Fitting a helical minibinder to a cyclic nucleotide-binding domain

This site poses a problem of mixed chemistry: a binder has to cover exposed hydrophobic side chains while accommodating the charged and polar groups among them, which are costly to take out of water. The target is a cyclic nucleotide-binding domain-containing protein from Hyphomicrobiales, and the binder has 76 residues and three helices.

Target sequence: MSAVDRRAAEDDILFERFRAGDVVYRQGARCDRYVMCTSGSVRSSRLPTNGEGVQLYSLSPGEGCPLTAQSLLSGEVLMADGRAGERTSVASLSAPVFARLMSTSEPFRSFVLEGYLALLPRISNVVGTHIQRLQRA

Starting binder: MSKKEELKEFFKKGKKKIKKVIKRKKKGEVSDEELEEVVSKVVSKAKDFADDDEVDLADVFSELYEFIIIKVDGAN

Structure prediction before any mutation:
């Protein structure tokens, strides 16, 4: 990463703390910052149209949030809520700085891409099976 | 066919396949391993597209968005 890019990121980065259960991002919202977990966890859950909420995955320290990356890159709204699973710290980058780093920093691009591609195998096939096992009477 | 069209065609087929596999899995006709194979193939090909300088990562993320929704919701 160039010195100019590093300075831009350092000026832009936002650190935030959350208590267990606090909302980090909401399903259906457009997110404008790329979120990275620095301590604790961020649990992502999706509420389907006609069912109970389902946990998709838990974001661990050192990982970037694939859902905020997806929203920033594709322009789609967030597919799930993100909530702190415990006392949690995150770092975040604005949309313009995220886009700049994605275009200029191969290590950053690889970090984001690998996190997003890992999302698919981490999501269990729980919607059908989970609903069956937790069938509402 | 352009790289963008090639990417769209691959994910169109992938989304169609994952819908079929999920439907059959709900009926007990498909194992978890078979579903994982579909996911693994999509992930591998998505990496190939992402490594291609002619491919816009935004397109890869957009196509995967729909694929993820299908997997998570289990129906369309």
């Amino acid at each position: 990463m160039s010195a100019v890019d590093r300075r831009a990121a350092e000026d832009d980065i936002l650190f935030e703390r959350f208590r267990a259960g606090d909302v980090v991002y909401r399903q259906g919202a457009r997110c404008d910052r790329y979120v990275m977990c620095t301590s604790g966890s961020v649990r992502s859950s999706r509420l389907p149209t006609n069912g109970e909420g389902v946990q998709l995955y838990s974001l661990s320290p050192g990982e970037g949030c694939p859902l905020t990356a997806q929203s920033l890159l594709s322009g789609e709204v967030l597919m799930a809520d993100g909530r702190a699973g415990e006392r949690t710290s995150v770092a975040s980058l604005s949309a313009p700085v995220f886009a700049r780093l994605m275009s200029t920093s191969e290590p950053f691009r690889s970090f984001v891409l690998e996190g997003y591609l890992a999302l698919l195998p981490r999501i269990s096939n729980v919607v059908g099976t989970h609903i069956q096992r937790l069938q509402r009477a | 066919m352009s790289k963008k069209e090639e990417l769209k065609e691959f994910f169109k087929k992938g989304k169609k396949k994952i819908k079929k596999v999920i439907k059959r899995k709900k009926k007990g006709e498909v194992s978890d391993e078979e579903l994982e194979e579909v996911v693994s193939k999509v992930v591998s090909k998505a990496k190939d597209f992402a490594d291609d300088d002619e491919v816009d990562l935004a397109d890869v993320f957009s196509e995967l968005y729909e694929f993820i929704i299908i997997k998570v919701d289990g129906a369309n």

All structures and binding changes here are computed, not measured in a laboratory. Each trial makes one or more swaps in the reference, the best binder so far.

Trial 1. Binder K13 and G14, in helix 1, make no steady target contact. What happens to binding with K13→E/G14→K?

Prediction: It improves, and both swaps enter the reference. Neither new residue touches the target steadily, though binder N76 now meets target P48. Replacing a flexible glycine may steady the helix, but neither swap is tested alone.

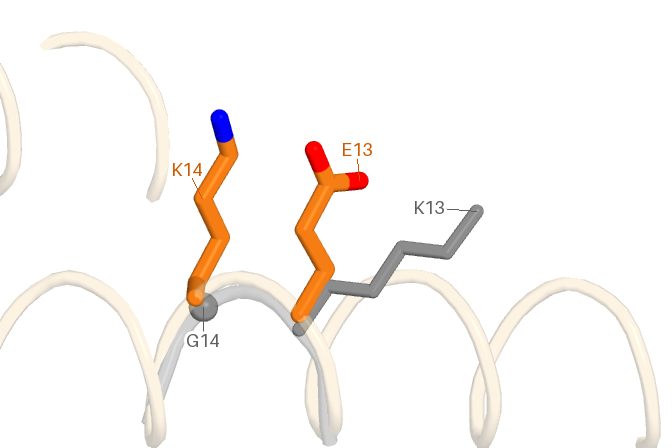
K13→E/G14→K, with old side chains gray and new ones orange; target residues, blue in other close-ups, are too distant to appear. Dashes in these pictures mark polar contacts in a single prediction; only those that persist from model to model count as bonds in the text.

Trial 2. Binder K25, in helix 1, also lacks a steady partner. Might K25→M be expected to bind more poorly?

Prediction: No, it should bind better, and the swap is kept. Binder M25 and I22 now lie against target I131, and the backbone at 25 and 26 hydrogen-bonds to target Q135. An uncharged, greasy side chain probably helps helix 1 join the interface.

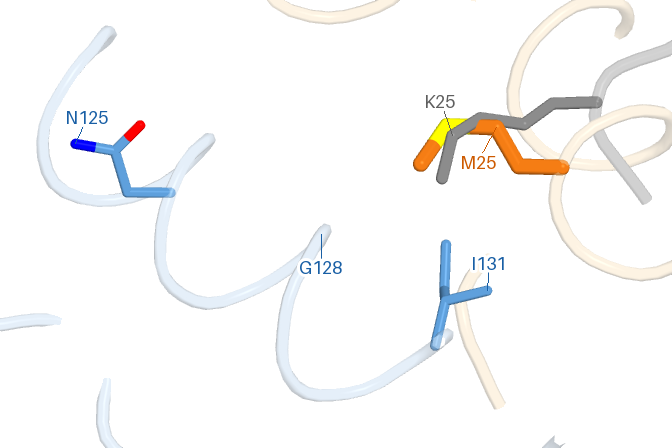
K25→M with target N125, G128 and I131.

Trial 3. Binder K20, in helix 1, has no steady contact. Y65, in helix 3, touches target Q70, E76 and M79 and hydrogen-bonds to the V77 backbone. Should K20→D/Y65→N be a priority to make?

Prediction: Yes, binding rises, and both swaps carry forward. Binder N65 and S62 hydrogen-bond to target E76, and the N65 backbone to target Y116. A compact amide may suit this polar patch, although binder D20 could contribute without contact.

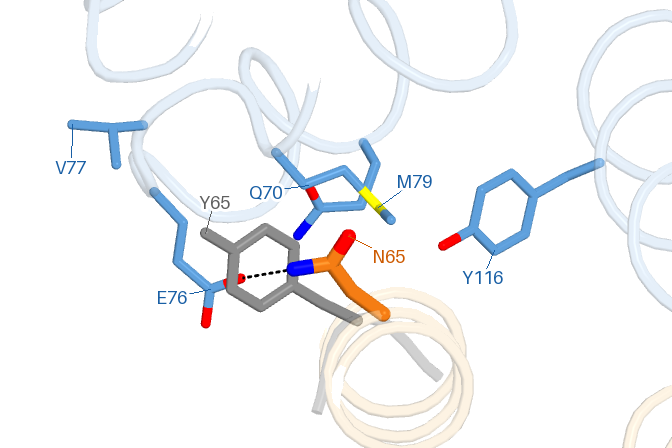
K20→D/Y65→N with target Q70, E76, M79 and Y116.

Trial 4. Binder V42, in helix 2, rests on target L120. Is the V42→A variant a weaker or stronger partner?

Prediction: Weaker, it appears, so valine stays. Alanine makes no steady contact and is probably too short to help bury the leucine.

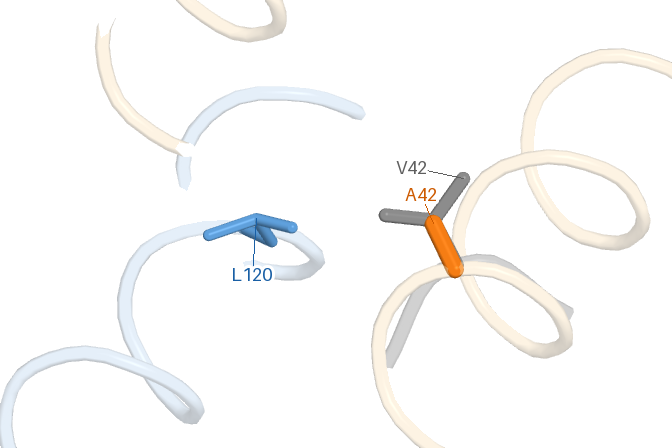
V42→A with target L120.

Trial 5. Binder N65 touches target Q70 and hydrogen-bonds to E76 and, through its backbone, Y116. What happens to binding with N65→H?

Prediction: It weakens, and asparagine stays. Histidine touches target Q70, E76 and M79, as tyrosine did, but makes neither hydrogen bond. Ring packing seems a poor substitute for those bonds.

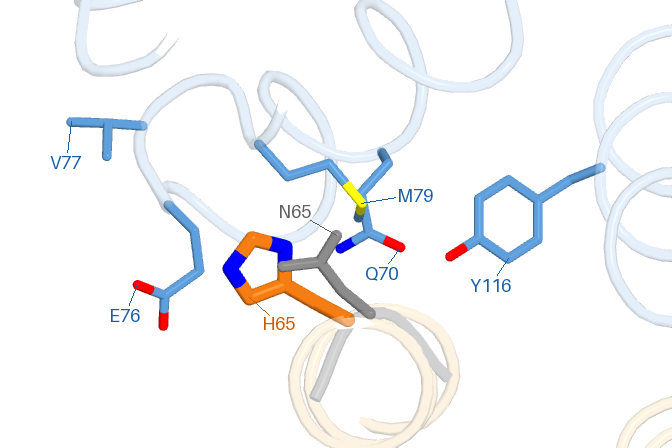
N65→H with target Q70, E76, M79 and Y116.

Trial 6. One turn beyond binder N65 and its hydrogen bonds, I69 lies against target R46 and M79. Might N65→Q/I69→Q bind more poorly?

Prediction: Yes, much poorer binding is expected, and the pair is dropped. Q65 still touches target Q70 but loses both bonds, while Q69 only grazes the target. The longer amide at 65 may be misaligned, and the one at 69 too polar.

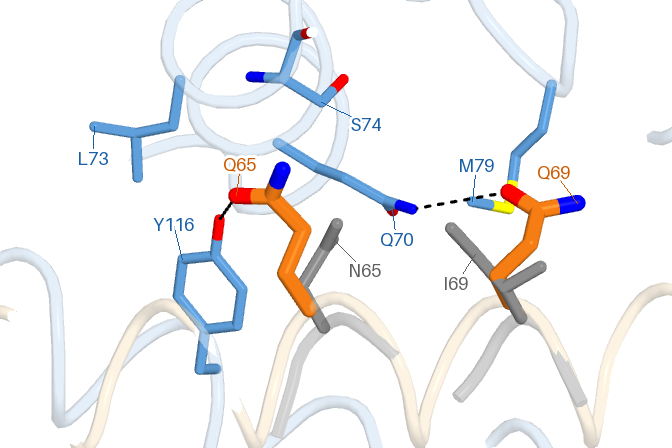
N65→Q/I69→Q with target Q70, M79 and Y116, the old binder overlaid on the new pose.

Trial 7. Binder K71, in helix 3, touches target V127 and hydrogen-bonds to target S124 and the L120 backbone. Does K71→H deserve priority?

Prediction: Not particularly; binding is about unchanged, and lysine remains. Histidine loses both bonds but leans on target S124 and V127, which may compensate.

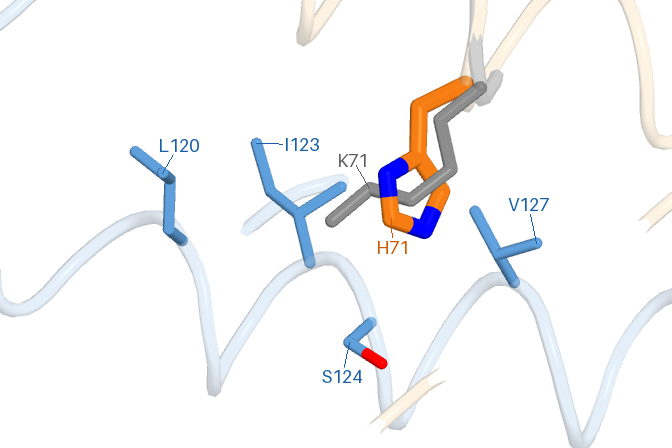
K71→H with target L120, S124 and V127.

Trial 8. Binder M25 and K26 both touch target I131, and their backbones bond to target Q135. Does M25→L/K26→A make a weaker or stronger partner?

Prediction: Much weaker, so the reference stands. The backbone bonds persist and L25 still reaches target I131, but A26 does not. Lost cover from lysine's long hydrocarbon stem could be responsible, as could leucine's branched shape.

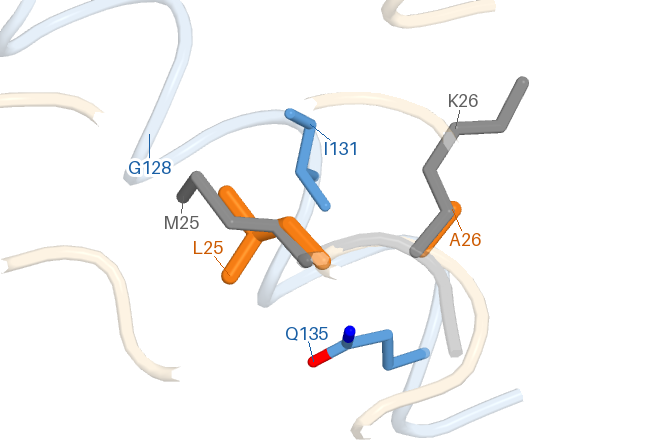
M25→L/K26→A with target G128, I131 and Q135.

Trial 9. Binder V39, in helix 2, sits against target L120 and P121. What happens if we go with V39→F?

Prediction: Binding gets much weaker, and valine stays. The ring touches target L120 and S124 but leaves P121, and binder I22 and V42 lose target I131 and L120, respectively. The extra bulk may pry neighboring contacts apart.

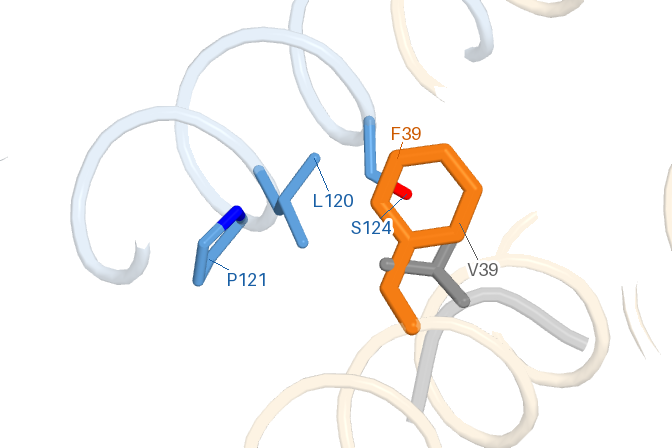
V39→F with target L120, P121 and S124.

Trial 10. Binder F61, in helix 3, nestles among target Q70, L73, V112, L113 and Y116. Might F61→I bind more poorly?

Prediction: Yes, far more poorly, so phenylalanine stays. Isoleucine reaches only target Q70 and L73, and binder N65 loses its bond to target E76. Hydrophobicity alone seems insufficient without the ring's reach.

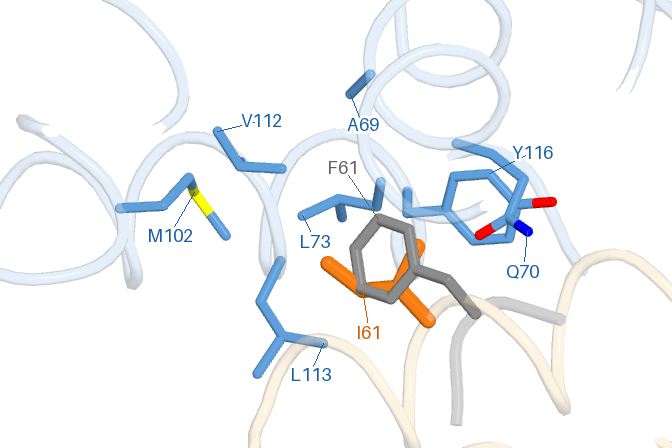
F61→I with target Q70, L73, V112, L113 and Y116.

Trial 11. Binder I69 contacts target R46 and M79. Should its isomeric swap, I69→L, be prioritized?

Prediction: No, binding falls, and the swap is discarded. Leucine keeps the same partners, but binder D73 and N76 lose target P48 and G51, respectively. Moving the branch point outward may shift the binder's end, though leucine's own contacts do not explain the loss.

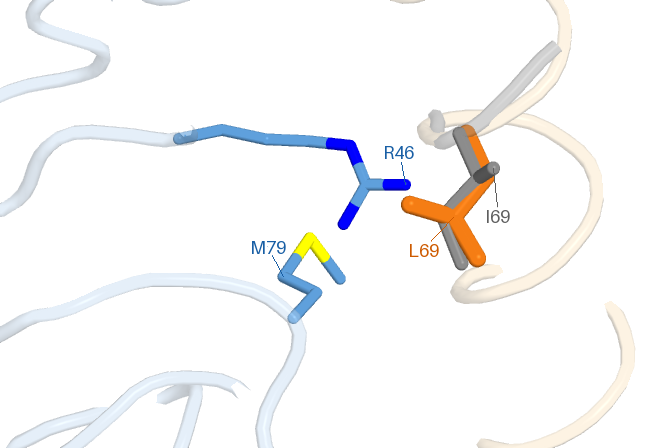
I69→L with target R46 and M79.

Trial 12. Binder K47, in helix 2, forms a salt bridge with target E114 and touches L117. Binder L57, in helix 3, touches target R109. Is K47→H/L57→F a weaker or stronger partner?

Prediction: Much weaker, it appears; neither swap is kept. Histidine, mostly neutral, reduces the salt bridge to a hydrogen bond, while F57 leaves target R109 for L73, M102 and L113. Either the lost charge or the relocated bulk could be to blame.

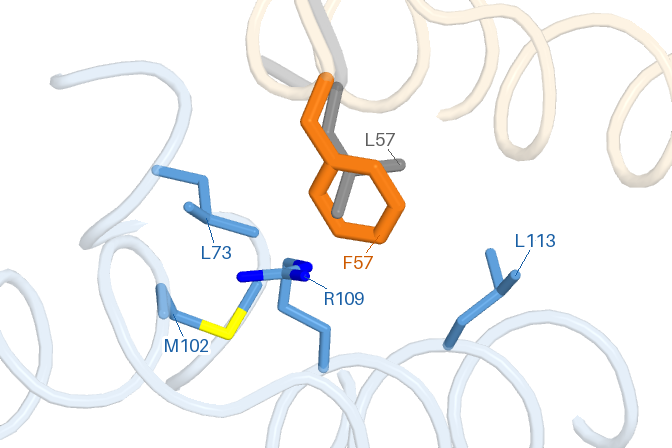
L57→F with target L73, M102, R109 and L113.

Trial 13. Binder V43, in helix 2, touches target L120. D73, in helix 3, forms a salt bridge with target R46 and touches P48. What does V43→F/D73→Y do to binding?

Prediction: It weakens greatly, and the reference holds. F43 spreads over target L117 and L120, while Y73 loses the salt bridge and merely brushes target V54. Binder V39 and V42 lose contacts too, so crowding may compound the missing charge.

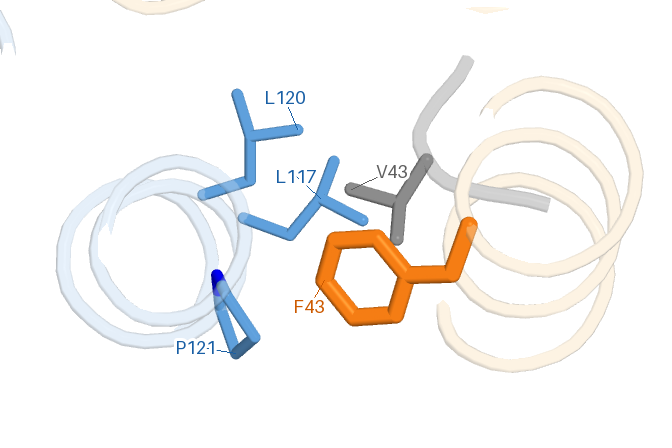
V43→F with target L117, L120 and P121.

Trial 14. Binder K47 pairs with target E114 and lies along target L117. Might K47→R be expected to bind more poorly?

Prediction: No, it should bind better, and this becomes the reference. The contacts are unchanged and do not explain the gain, though arginine's broad charged group may meet the glutamate more favorably.

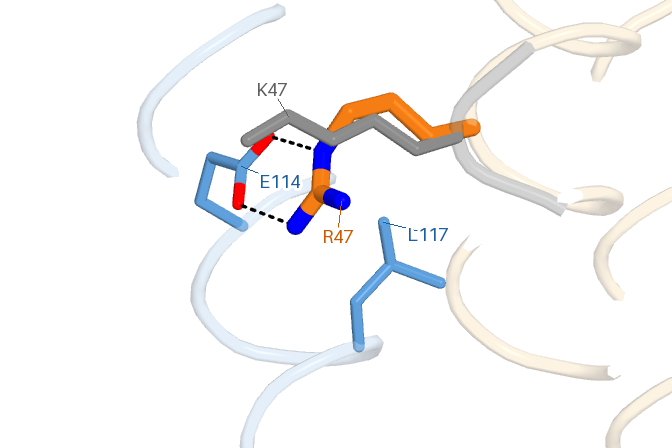
K47→R with target E114 and L117.

Trial 15. Binder F11, in helix 1, has no steady target contact, whereas I68, in helix 3, touches target M79, Y116, L120 and I123. Is F11→G/I68→A worth prioritizing?

Prediction: No, binding falls sharply, and both are dropped. The binder cannot be placed reliably, so its new contacts are unknown. Alanine may leave an interface cavity, glycine may destabilize the fold, or both.

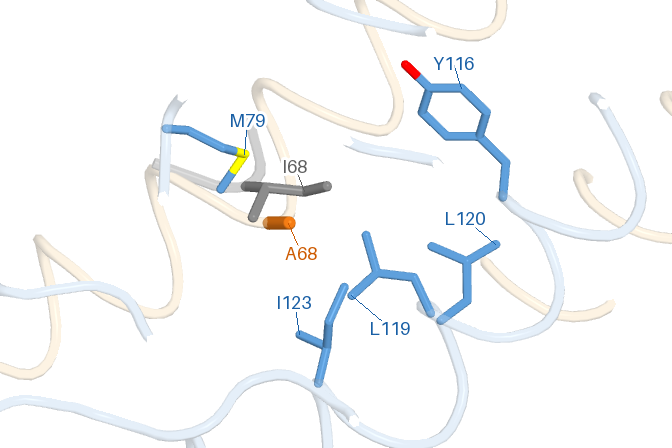
I68→A with target M79, Y116, L120 and I123.

Trial 16. In helix 3, binder L57 touches target R109, and binder S62 hydrogen-bonds to target E76. Is L57→Y/S62→T a weaker or stronger partner?

Prediction: Far weaker, leaving the reference as it is. Y57 keeps target R109 and adds packing and a hydrogen bond to target M102, but T62 loses its partner and helix 1 sheds contacts. The lost serine bond may matter, or the ring may displace the binder.

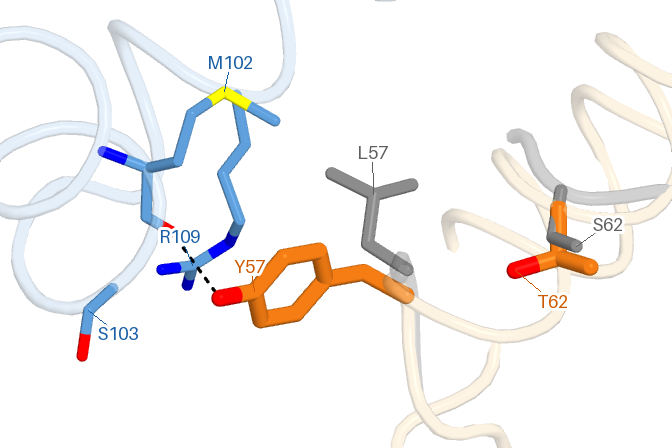
L57→Y/S62→T with target M102, S103 and R109, the old binder overlaid on the new pose.

Trial 17. Binder I69 still rests on target R46 and M79. What happens to binding with I69→V?

Prediction: It is roughly unchanged, and isoleucine remains. Valine keeps both partners. It shares isoleucine's branch next to the backbone, which leucine lacks, suggesting that shape matters more than size here.

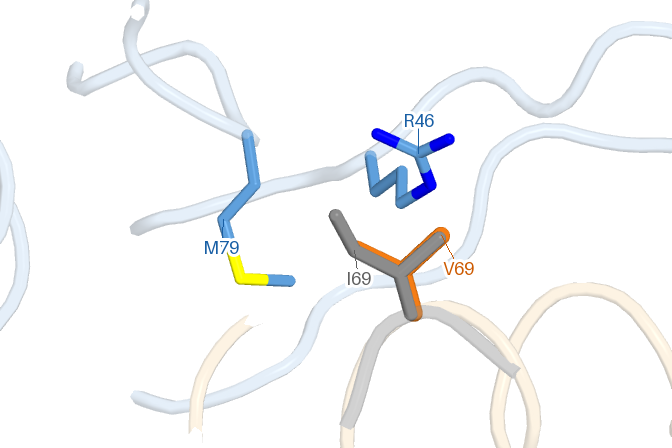
I69→V with target R46 and M79.

Trial 18. Binder L35, in helix 2, touches target S124, and A75, in helix 3, touches target I131. Might L35→N/A75→G bind more poorly?

Prediction: Yes, poorer binding is expected, and neither is kept. Both positions lose steady contact, and binder M25 and K26 also let go of target I131. Small nonpolar contacts may support one another at this end of the site.

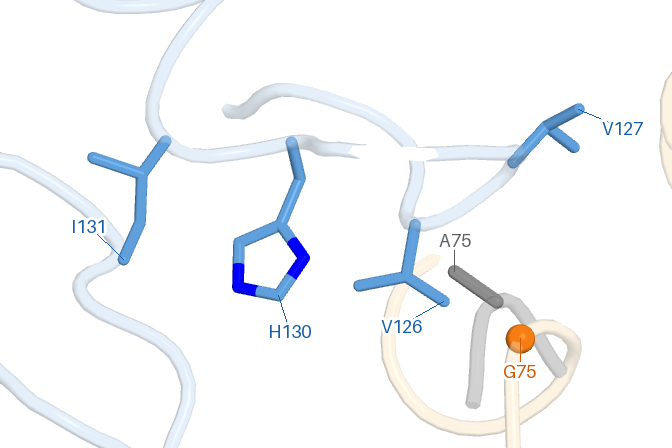
A75→G with target V127, H130 and I131.

Trial 19. Binder K27, in helix 1, just grazes target Q135, while F61 sits among target Q70, L73, V112, L113 and Y116. Should K27→I/F61→M get priority?

Prediction: No, binding drops steeply, and the reference stands. No dependable arrangement of the complex emerges. Losing the ring is a plausible cause, given F61→I, but the swap at 27 cannot be excluded.

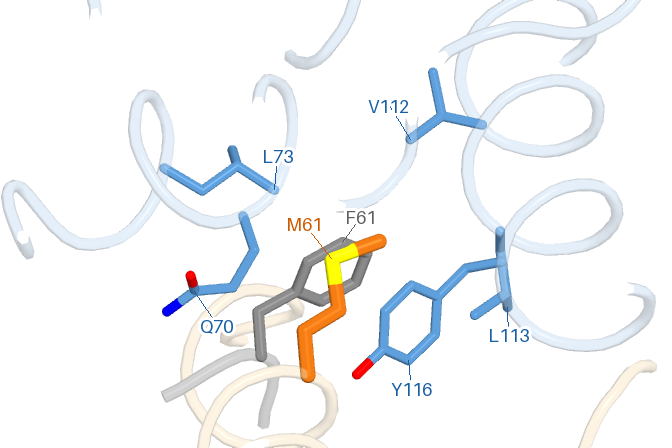
F61→M with target Q70, L73, V112, L113 and Y116.

The best design carries K13→E/G14→K/K20→D/K25→M/K47→R/Y65→N. It is predicted to bind far better than the starting binder, with a confidently modelled interface.

Final binder: MSKKEELKEFFKEKKKKIKDVIKRMKKGEVSDEELEEVVSKVVSKARDFADDDEVDLADVFSELNEFIIIKVDGAN

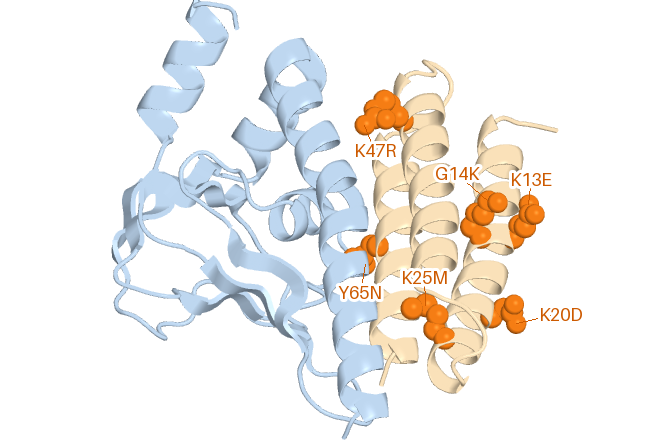
The final complex, with the target pale blue, the binder pale orange and side chains that differ from the start as orange spheres.

The predictions favor a closely fitted hydrophobic center. On the binder, that means an aromatic ring at 61 beside target L113 and Y116, and valines at 39 and 42 against target L120. Binder V43 and I68 probably belong to this center too, though both change only in paired swaps. Position 69 does best with isoleucine or valine.

Around the center, they favor binder M25 against target I131 and binder R47 opposite target E114. Asparagine at 65 suits target E76. Less certainly, binder S62 is worth keeping for that same glutamate, D73 for target R46, and K26 and A75 for target I131.

They argue against enlarging 39, trimming 42, removing the ring at 61, or using histidine at 65 or leucine at 69. Aromatic rings at 43, 57 and 73 are also suspect, although each appears only alongside another swap.